# Side-chain recognition between a minibinder and a CoA-binding domain

The target is a CoA-binding domain-containing protein from *Tremella mesenterica*.

Target sequence: MSTQSDMLNPAMKSFILAPRFAVIGRILSDPTRFDNKVLRFYLSHSLPVTPIKPQSSPQTPSQISEETIEGLSVLSDIAQLGDITNTAISVIIRPDVGVPMIKRLFTGENQPWGVWFQPGAENEELDKFVKENKLEDKVIYGGPCILRS

Starting minibinder: MSEEEEEAEEKKRLYEFQLKLIKMFMDEVERLARDDPKIRRALRELKRLYRRFARDVRRNRAKPEAMRELADKIEILAGLAKEADRERRAAEGQ

Structure prediction before any mutation:
């Protein structure tokens, strides 16, 4: 299963050196869900972390902008994150939502510190994008889980 | 608490998180390559650096260069441990 995926690689080395973090998830408030567990993992270490809960409709941003999860203000779009170059991002949302979002981020003026797609958040499109753009040193995918002890 | 004190505490917490991750990788290296004397020797040296840096974190003397050195060294050692494990598994499968 597992020993090769548990070993530190360049993308993981870079990720653990990041000064701040973000978590992209769909149901971040449910403590039984994996995305909440990843968010609480960061919080249990008192790390600066921002939860990001993408919206299916851009026409209702005001109702979502006041949401708090685990006492943190929630962003509806990663573009709202003010310090992207110093932010390492955990992605725990279905690939048809998360992958396009991350692809747009990497085509922008400022690139994220690093991105870690948890199992189930990745797809063939992501793999192709990472290889074609030579992002293997910034993007972790293919099985490693940040919560694995 | 002043802004400087808040920044120092945030940095200390970040270093503590990073040290926990480094420790996890050191434990995995030790498990995978316990019978390789060169890797064991390198791991002992890395453990000394780890303990020194952990002490510096507690005393608010940690430098980012030391964290980078730890991360670099464990990355190299993890690669060697993974290769040693692969060779051992190949020999067992013959």
């Amino acid at each position: 299963m597992s020993t090769q995926s548990d070993m530190l690689n360049p993308a993981m080395k870079s990720f653990i050196l990041a000064p701040r973090f973000a978590v992209i998830g769909r149901i971040l408030s449910d403590p039984t869900r994996f995305d909440n567990k990843v968010l609480r993992f960061y919080l249990s270490h008192s790390l600066p972390v921002t939860p990001i809960k993408p919206q299916s409709s851009p026409q209702t941003p005001s109702q979502i902008s006041e949401e708090t999860i685990e006492g943190l203000s929630v962003l509806s779009d990663i573009a709202q994150l003010g310090d992207i170059t110093n932010t390492a991002i955990s992605v725990i949302i279905r690939p048809d939502v998360g992958v396009p979002m991350i692809k747009r981020l990497f085509t922008g003026e400022n690139q994220p510190w690093g991105v870690w797609f948890q199992p189930g958040a990745e797809n063939e499109e992501l793999d192709k994008f990472v290889k074609e753009n030579k992002l293997e040193d910034k993007v972790i995918y293919g099985g490693p889980c940040i919560l694995r002890s | 608490m002043s802004e400087e004190e808040e920044e120092a505490e945030e940095k200390k917490r970040l270093y503590e998180f990073q040290l926990k991750l480094i420790k996890m990788f050191m434990d995995e290296v030790e498990r995978l390559a316990r019978d390789d004397p060169k890797i064991r020797r390198a791991l002992r040296e890395l453990k000394r650096l780890y303990r020194r840096f952990a002490r510096d974190v507690r005393r608010n003397r940690a430098k980012p260069e030391a964290m980078r050195e730890l991360a670099d060294k464990i990355e190299i050692l993890a690669g060697l441990a993974k290769e040693a494990d692969r060779e051992r598994r190949a020999a067992e499968g013959q």

All structures and binding outcomes here are predicted by computation rather than measured.

## The middle of binder helix 1

Once M24R is made, the binder is predicted to grip the target far more tightly than the starting design does. The methionine rests against target S149, whereas the arginine lies against target R148 and hydrogen-bonds to the backbone of I146. Elsewhere, binder D85 gains a hydrogen bond to target Q4, while binder Q18 and F25 lose their packing against target I16 and M7, respectively. Arginine's ability to donate a hydrogen bond to the backbone probably explains the gain, and this mutant becomes the baseline.

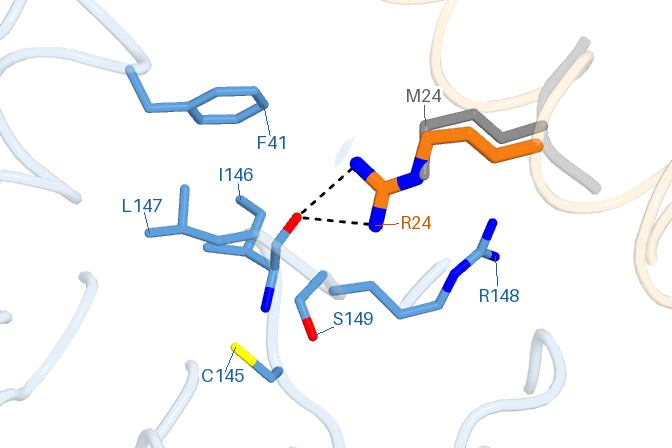
M24R near target I146, R148 and S149, with the old side chain gray, the new one orange and target residues blue. Each close-up shows one of several predicted models, with close polar atoms joined by dashes; the discussion ignores those that don't recur across predictions.

With F25Q, predicted binding deteriorates sharply relative to the baseline. The phenylalanine sits against target L8 and M12, and the mutant cannot be placed reliably on the target. A polar amide is probably a poor substitute for a large ring among these hydrophobic side chains.

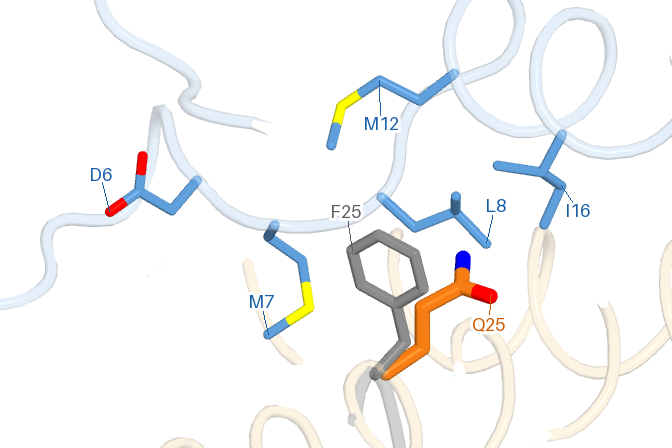
F25Q laid onto the earlier design's pose, near target M7, L8, M12 and I16.

## Contacts with target L17 and H45

The computed binding call for A71T is a large loss. The alanine, on helix 3, fits against target K13 and L17; with threonine, no dependable complex emerges. The spot may be too tight for a branched, partly polar side chain, and threonine also favors helices less than alanine does.

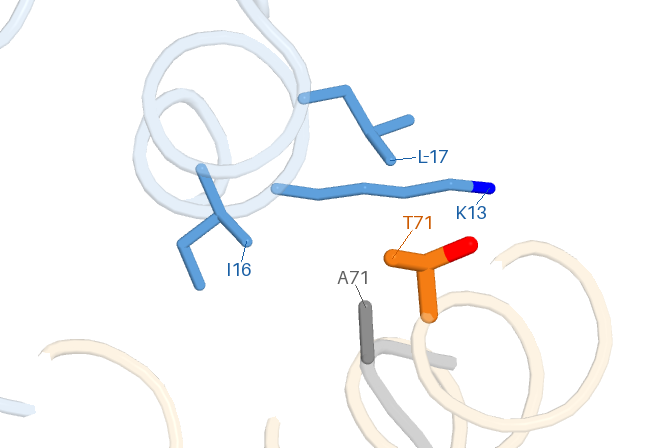
A71T beside target K13, I16 and L17.

Adding K20F to the binder is expected to make binding tighter. On helix 1, the lysine touches only target H45, while the phenylalanine keeps that contact and reaches target F41 as well. A ring plausibly suits this aromatic patch better than a flexible, charged chain. K20F joins M24R in the baseline.

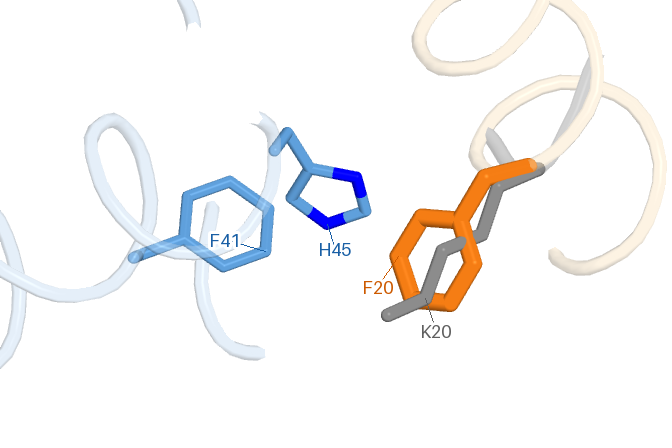
K20F beside target F41 and H45.

## The loop around target M7

Once E28K is made, the modelled grip is far looser than the baseline's. The glutamate on helix 1 leans on target M7, but the lysine finds no lasting partner and the binder sits differently on the target. Charge reversal may contribute, although the glutamate has no salt bridge to the target and the contacts alone do not explain so large a loss.

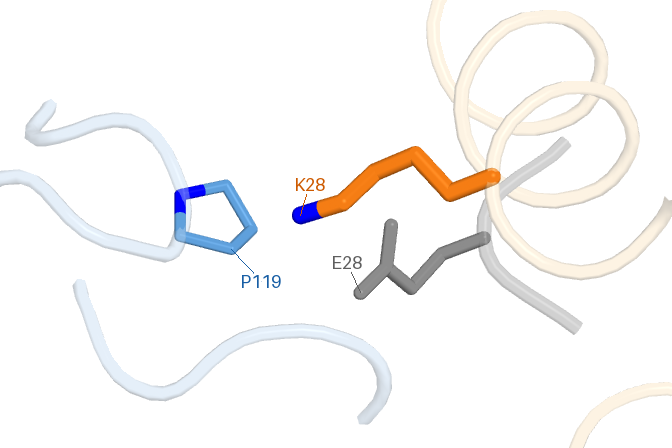
E28K with the old binder laid onto the new pose, near target P119.

For K82Y, predicted binding falls well below the baseline. The lysine on helix 3 lies along target Q4 and M7 and is linked to Q4 by a backbone hydrogen bond. The mutant has no convincing bound arrangement, perhaps because a rigid ring cannot follow this loop as a slender lysine can.

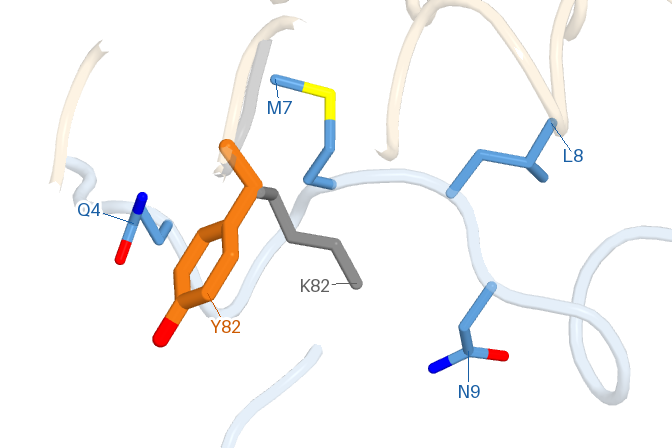
K82Y laid onto the earlier design's pose, near target Q4, M7, L8 and N9.

## The aromatic patch around target F41

For F17V, the computed call is a heavy loss. Binder F17, on helix 1, nestles among target F21, F41, H45 and L47. Valine is probably too short to span this largely hydrophobic patch, and the mutant's position on the target is uncertain.

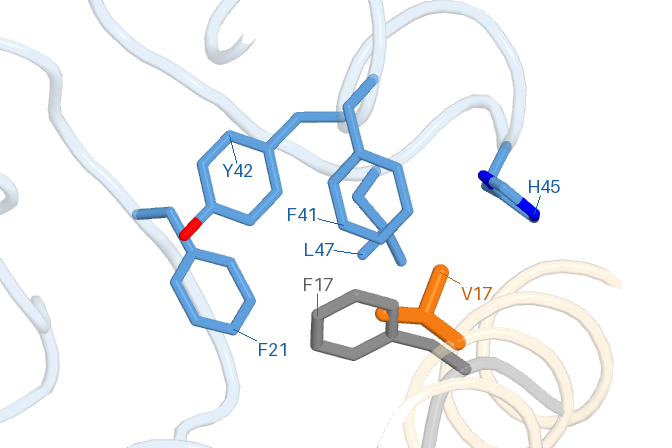
F17V among target F21, F41, Y42, H45 and L47.

## Binder helix 3 and the far end of helix 1

Adding E75L should tighten binding, according to the prediction. The glutamate on helix 3 touches target P10 and K13 and forms a salt bridge with the latter. Leucine gives up the bridge but keeps both neighbors and adds target L8 and N9. The broader packing appears to be worth more than the charge pair, and the baseline becomes K20F/M24R/E75L.

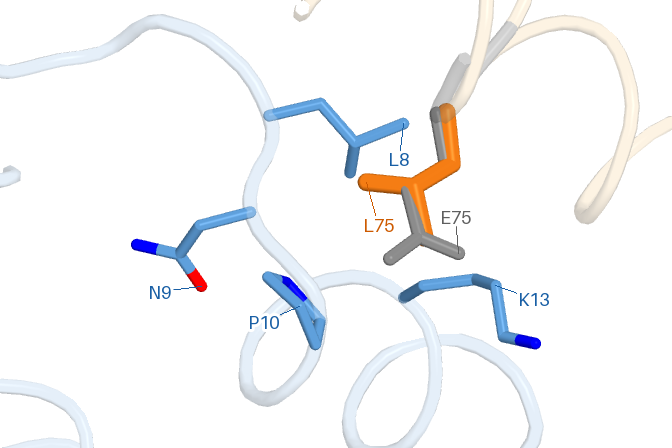
E75L beside target L8, N9, P10 and K13.

With I74L in place, the binder is expected to hold the target about as tightly as the baseline does. Either isomer reaches target L8 from helix 3, although binder L14 loses touch with target L47 in the mutant. Similar size and hydrophobicity probably account for the tolerance. The baseline keeps I74.

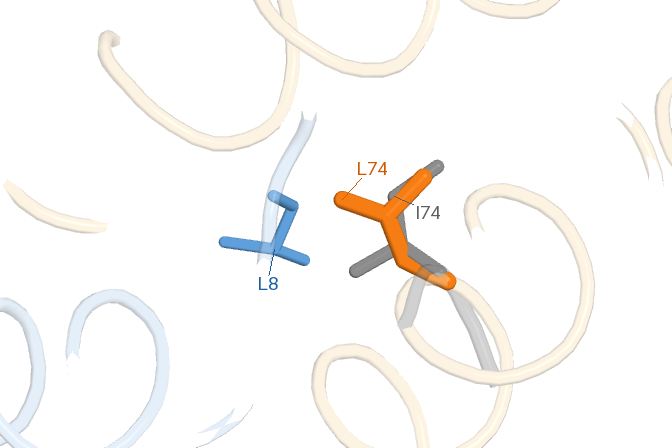
I74L beside target L8.

With R31Y, predicted binding persists essentially unchanged. Neither side chain at this helix 1 position engages the target consistently, so the new ring seems to have nothing to work with. The replacement is not carried forward.

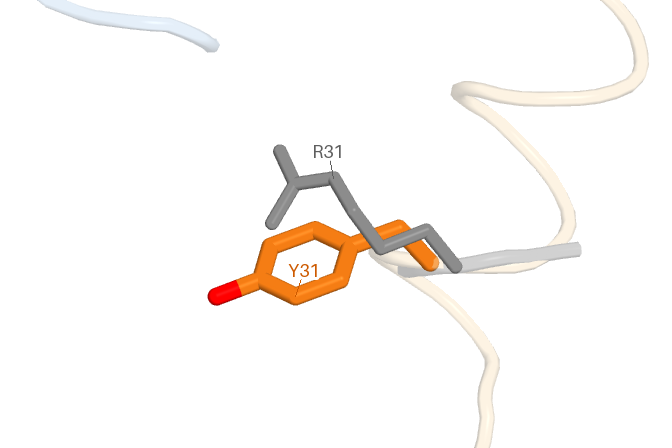
R31Y, with no target residue close enough to be drawn.

## Along the target helix from P10 to L17

The predicted call for I74M is a large loss. Where isoleucine meets target L8, methionine reaches target M12 and I16 instead. The surroundings shift too: binder Q18 moves its packing from target L17 to I16, and binder R24 and K82 pick up target M7 and L8, respectively. Meanwhile, binder F25 loses target M12 and binder V29 loses target M7. The longer, unbranched chain may disturb a hydrophobic fit that both isoleucine and leucine preserve.

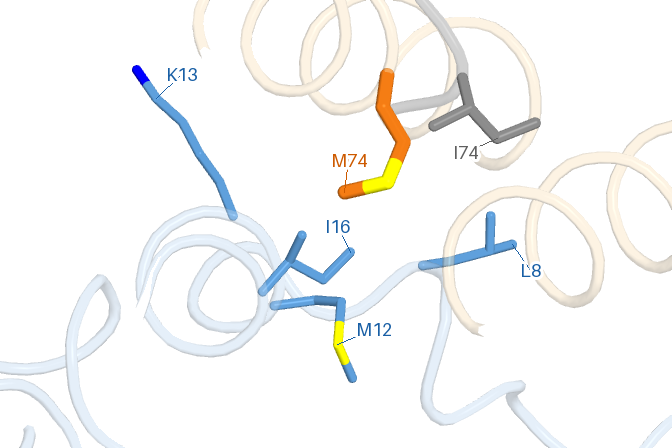
I74M among target L8, M12, K13 and I16.

Introducing Q18E is expected to make binding much weaker. The glutamine on helix 1 hydrogen-bonds to the backbone of target I16 and rests on target L17. In the mutant, the binder docks differently and the glutamate meets target L8. Although similar in shape, a carboxylate cannot donate a hydrogen bond to a backbone carbonyl as an amide can, which may be why the original fit is lost.

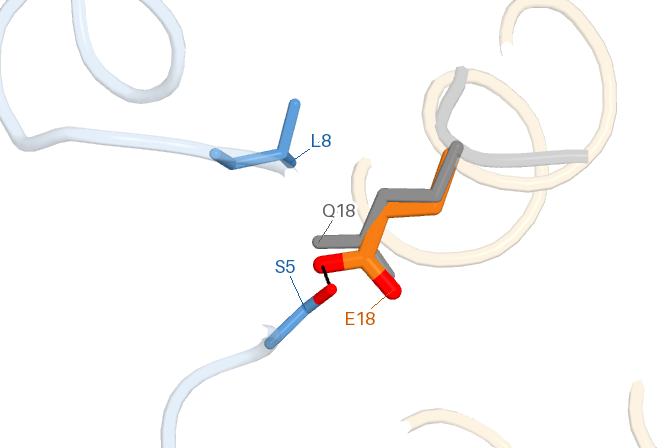
Q18E with the old binder laid onto the new pose, near target S5 and L8.

Once L75P is made, the binder is predicted to grip far more loosely than the baseline does. The leucine covers target L8, N9, P10 and K13, while the mutant yields no trustworthy placement. Proline lacks both leucine's reach and a backbone NH, so it probably sacrifices packing and distorts helix 3.

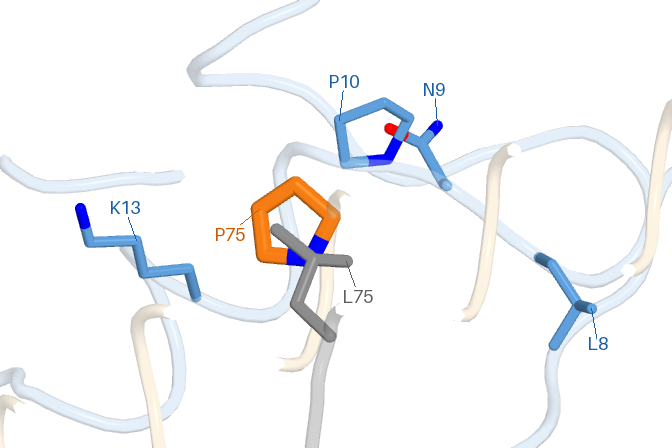
L75P beside target L8, N9, P10 and K13.

## The aromatic patch and the target's N-terminus

With F17L, computed binding deteriorates greatly relative to the baseline. The phenylalanine contacts target F21, F41, H45 and L47, but leucine leaves the complex poorly defined. Since valine also fares badly, hydrophobicity alone seems insufficient here: the ring's size or flat aromatic face probably matters.

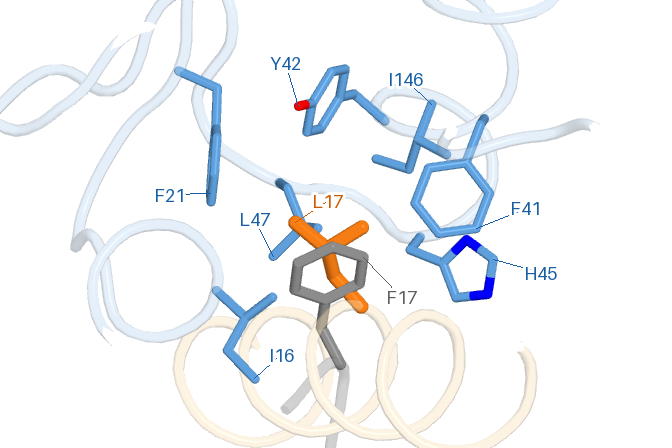
F17L among target residues including F21, F41, H45 and L47.

The modelled binding call for R89Q is no appreciable change. The arginine on helix 3 only grazes target T3, and the glutamine has no persistent contact, so there is apparently little to lose. The baseline retains R89.

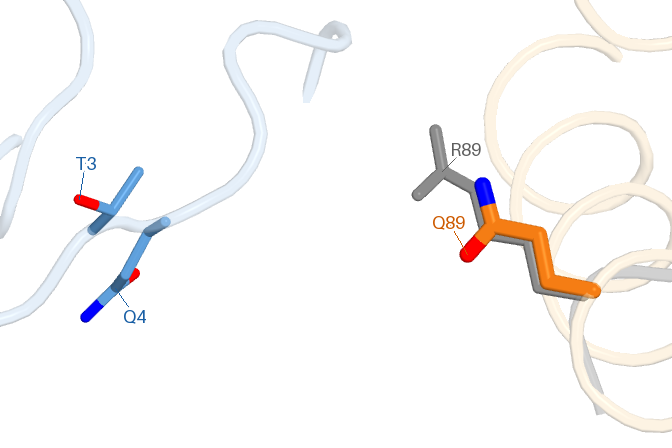
R89Q near target T3 and Q4.

## The interface as a whole

The best design overall is K20F/M24R/E75L, which is predicted to bind far better than the starting design and has a confidently modelled interface.

Final sequence: MSEEEEEAEEKKRLYEFQLFLIKRFMDEVERLARDDPKIRRALRELKRLYRRFARDVRRNRAKPEAMRELADKILILAGLAKEADRERRAAEGQ

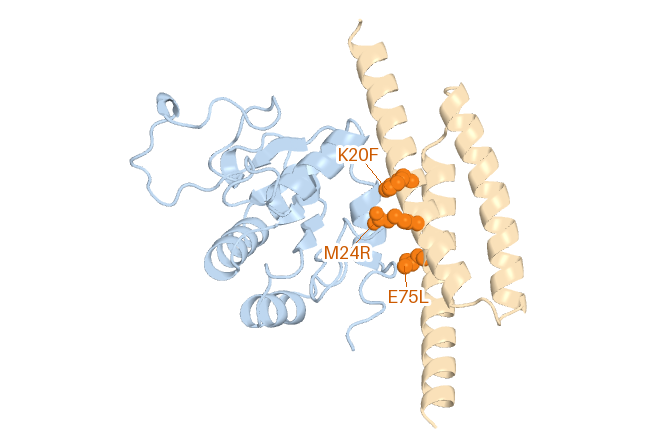
The final complex, with the target pale blue, the binder pale orange and the side chains of K20F/M24R/E75L as orange spheres.

The predictions favor a binder whose helices 1 and 3 cover two largely hydrophobic areas of the target. The patch around target F41 and H45 prefers aromatic rings at binder positions 17 and 20. The stretch from target M7 to L17 prefers phenylalanine at binder position 25, a small alanine at 71, isoleucine or leucine at 74, and leucine at 75, even at the cost of a salt bridge.

The favored polar contacts include hydrogen bonds to the target's backbone, from binder Q18 to target I16 and from binder R24 to target I146. Binder E28 and K82, beside target M7, are also worth keeping, although each is compared with only one alternative. Binder positions 31 and 89 make little or no contact and tolerate the replacements tried.

In the binder, the predictions argue against smaller aliphatic chains at 17, an acid at 18, a polar amide at 25, charge reversal at 28, threonine at 71, methionine at 74, proline at 75 and tyrosine at 82. Hydrophobic side chains appear to pay off where their shape matches the target's surface, and polar ones where they can reach a suitable partner.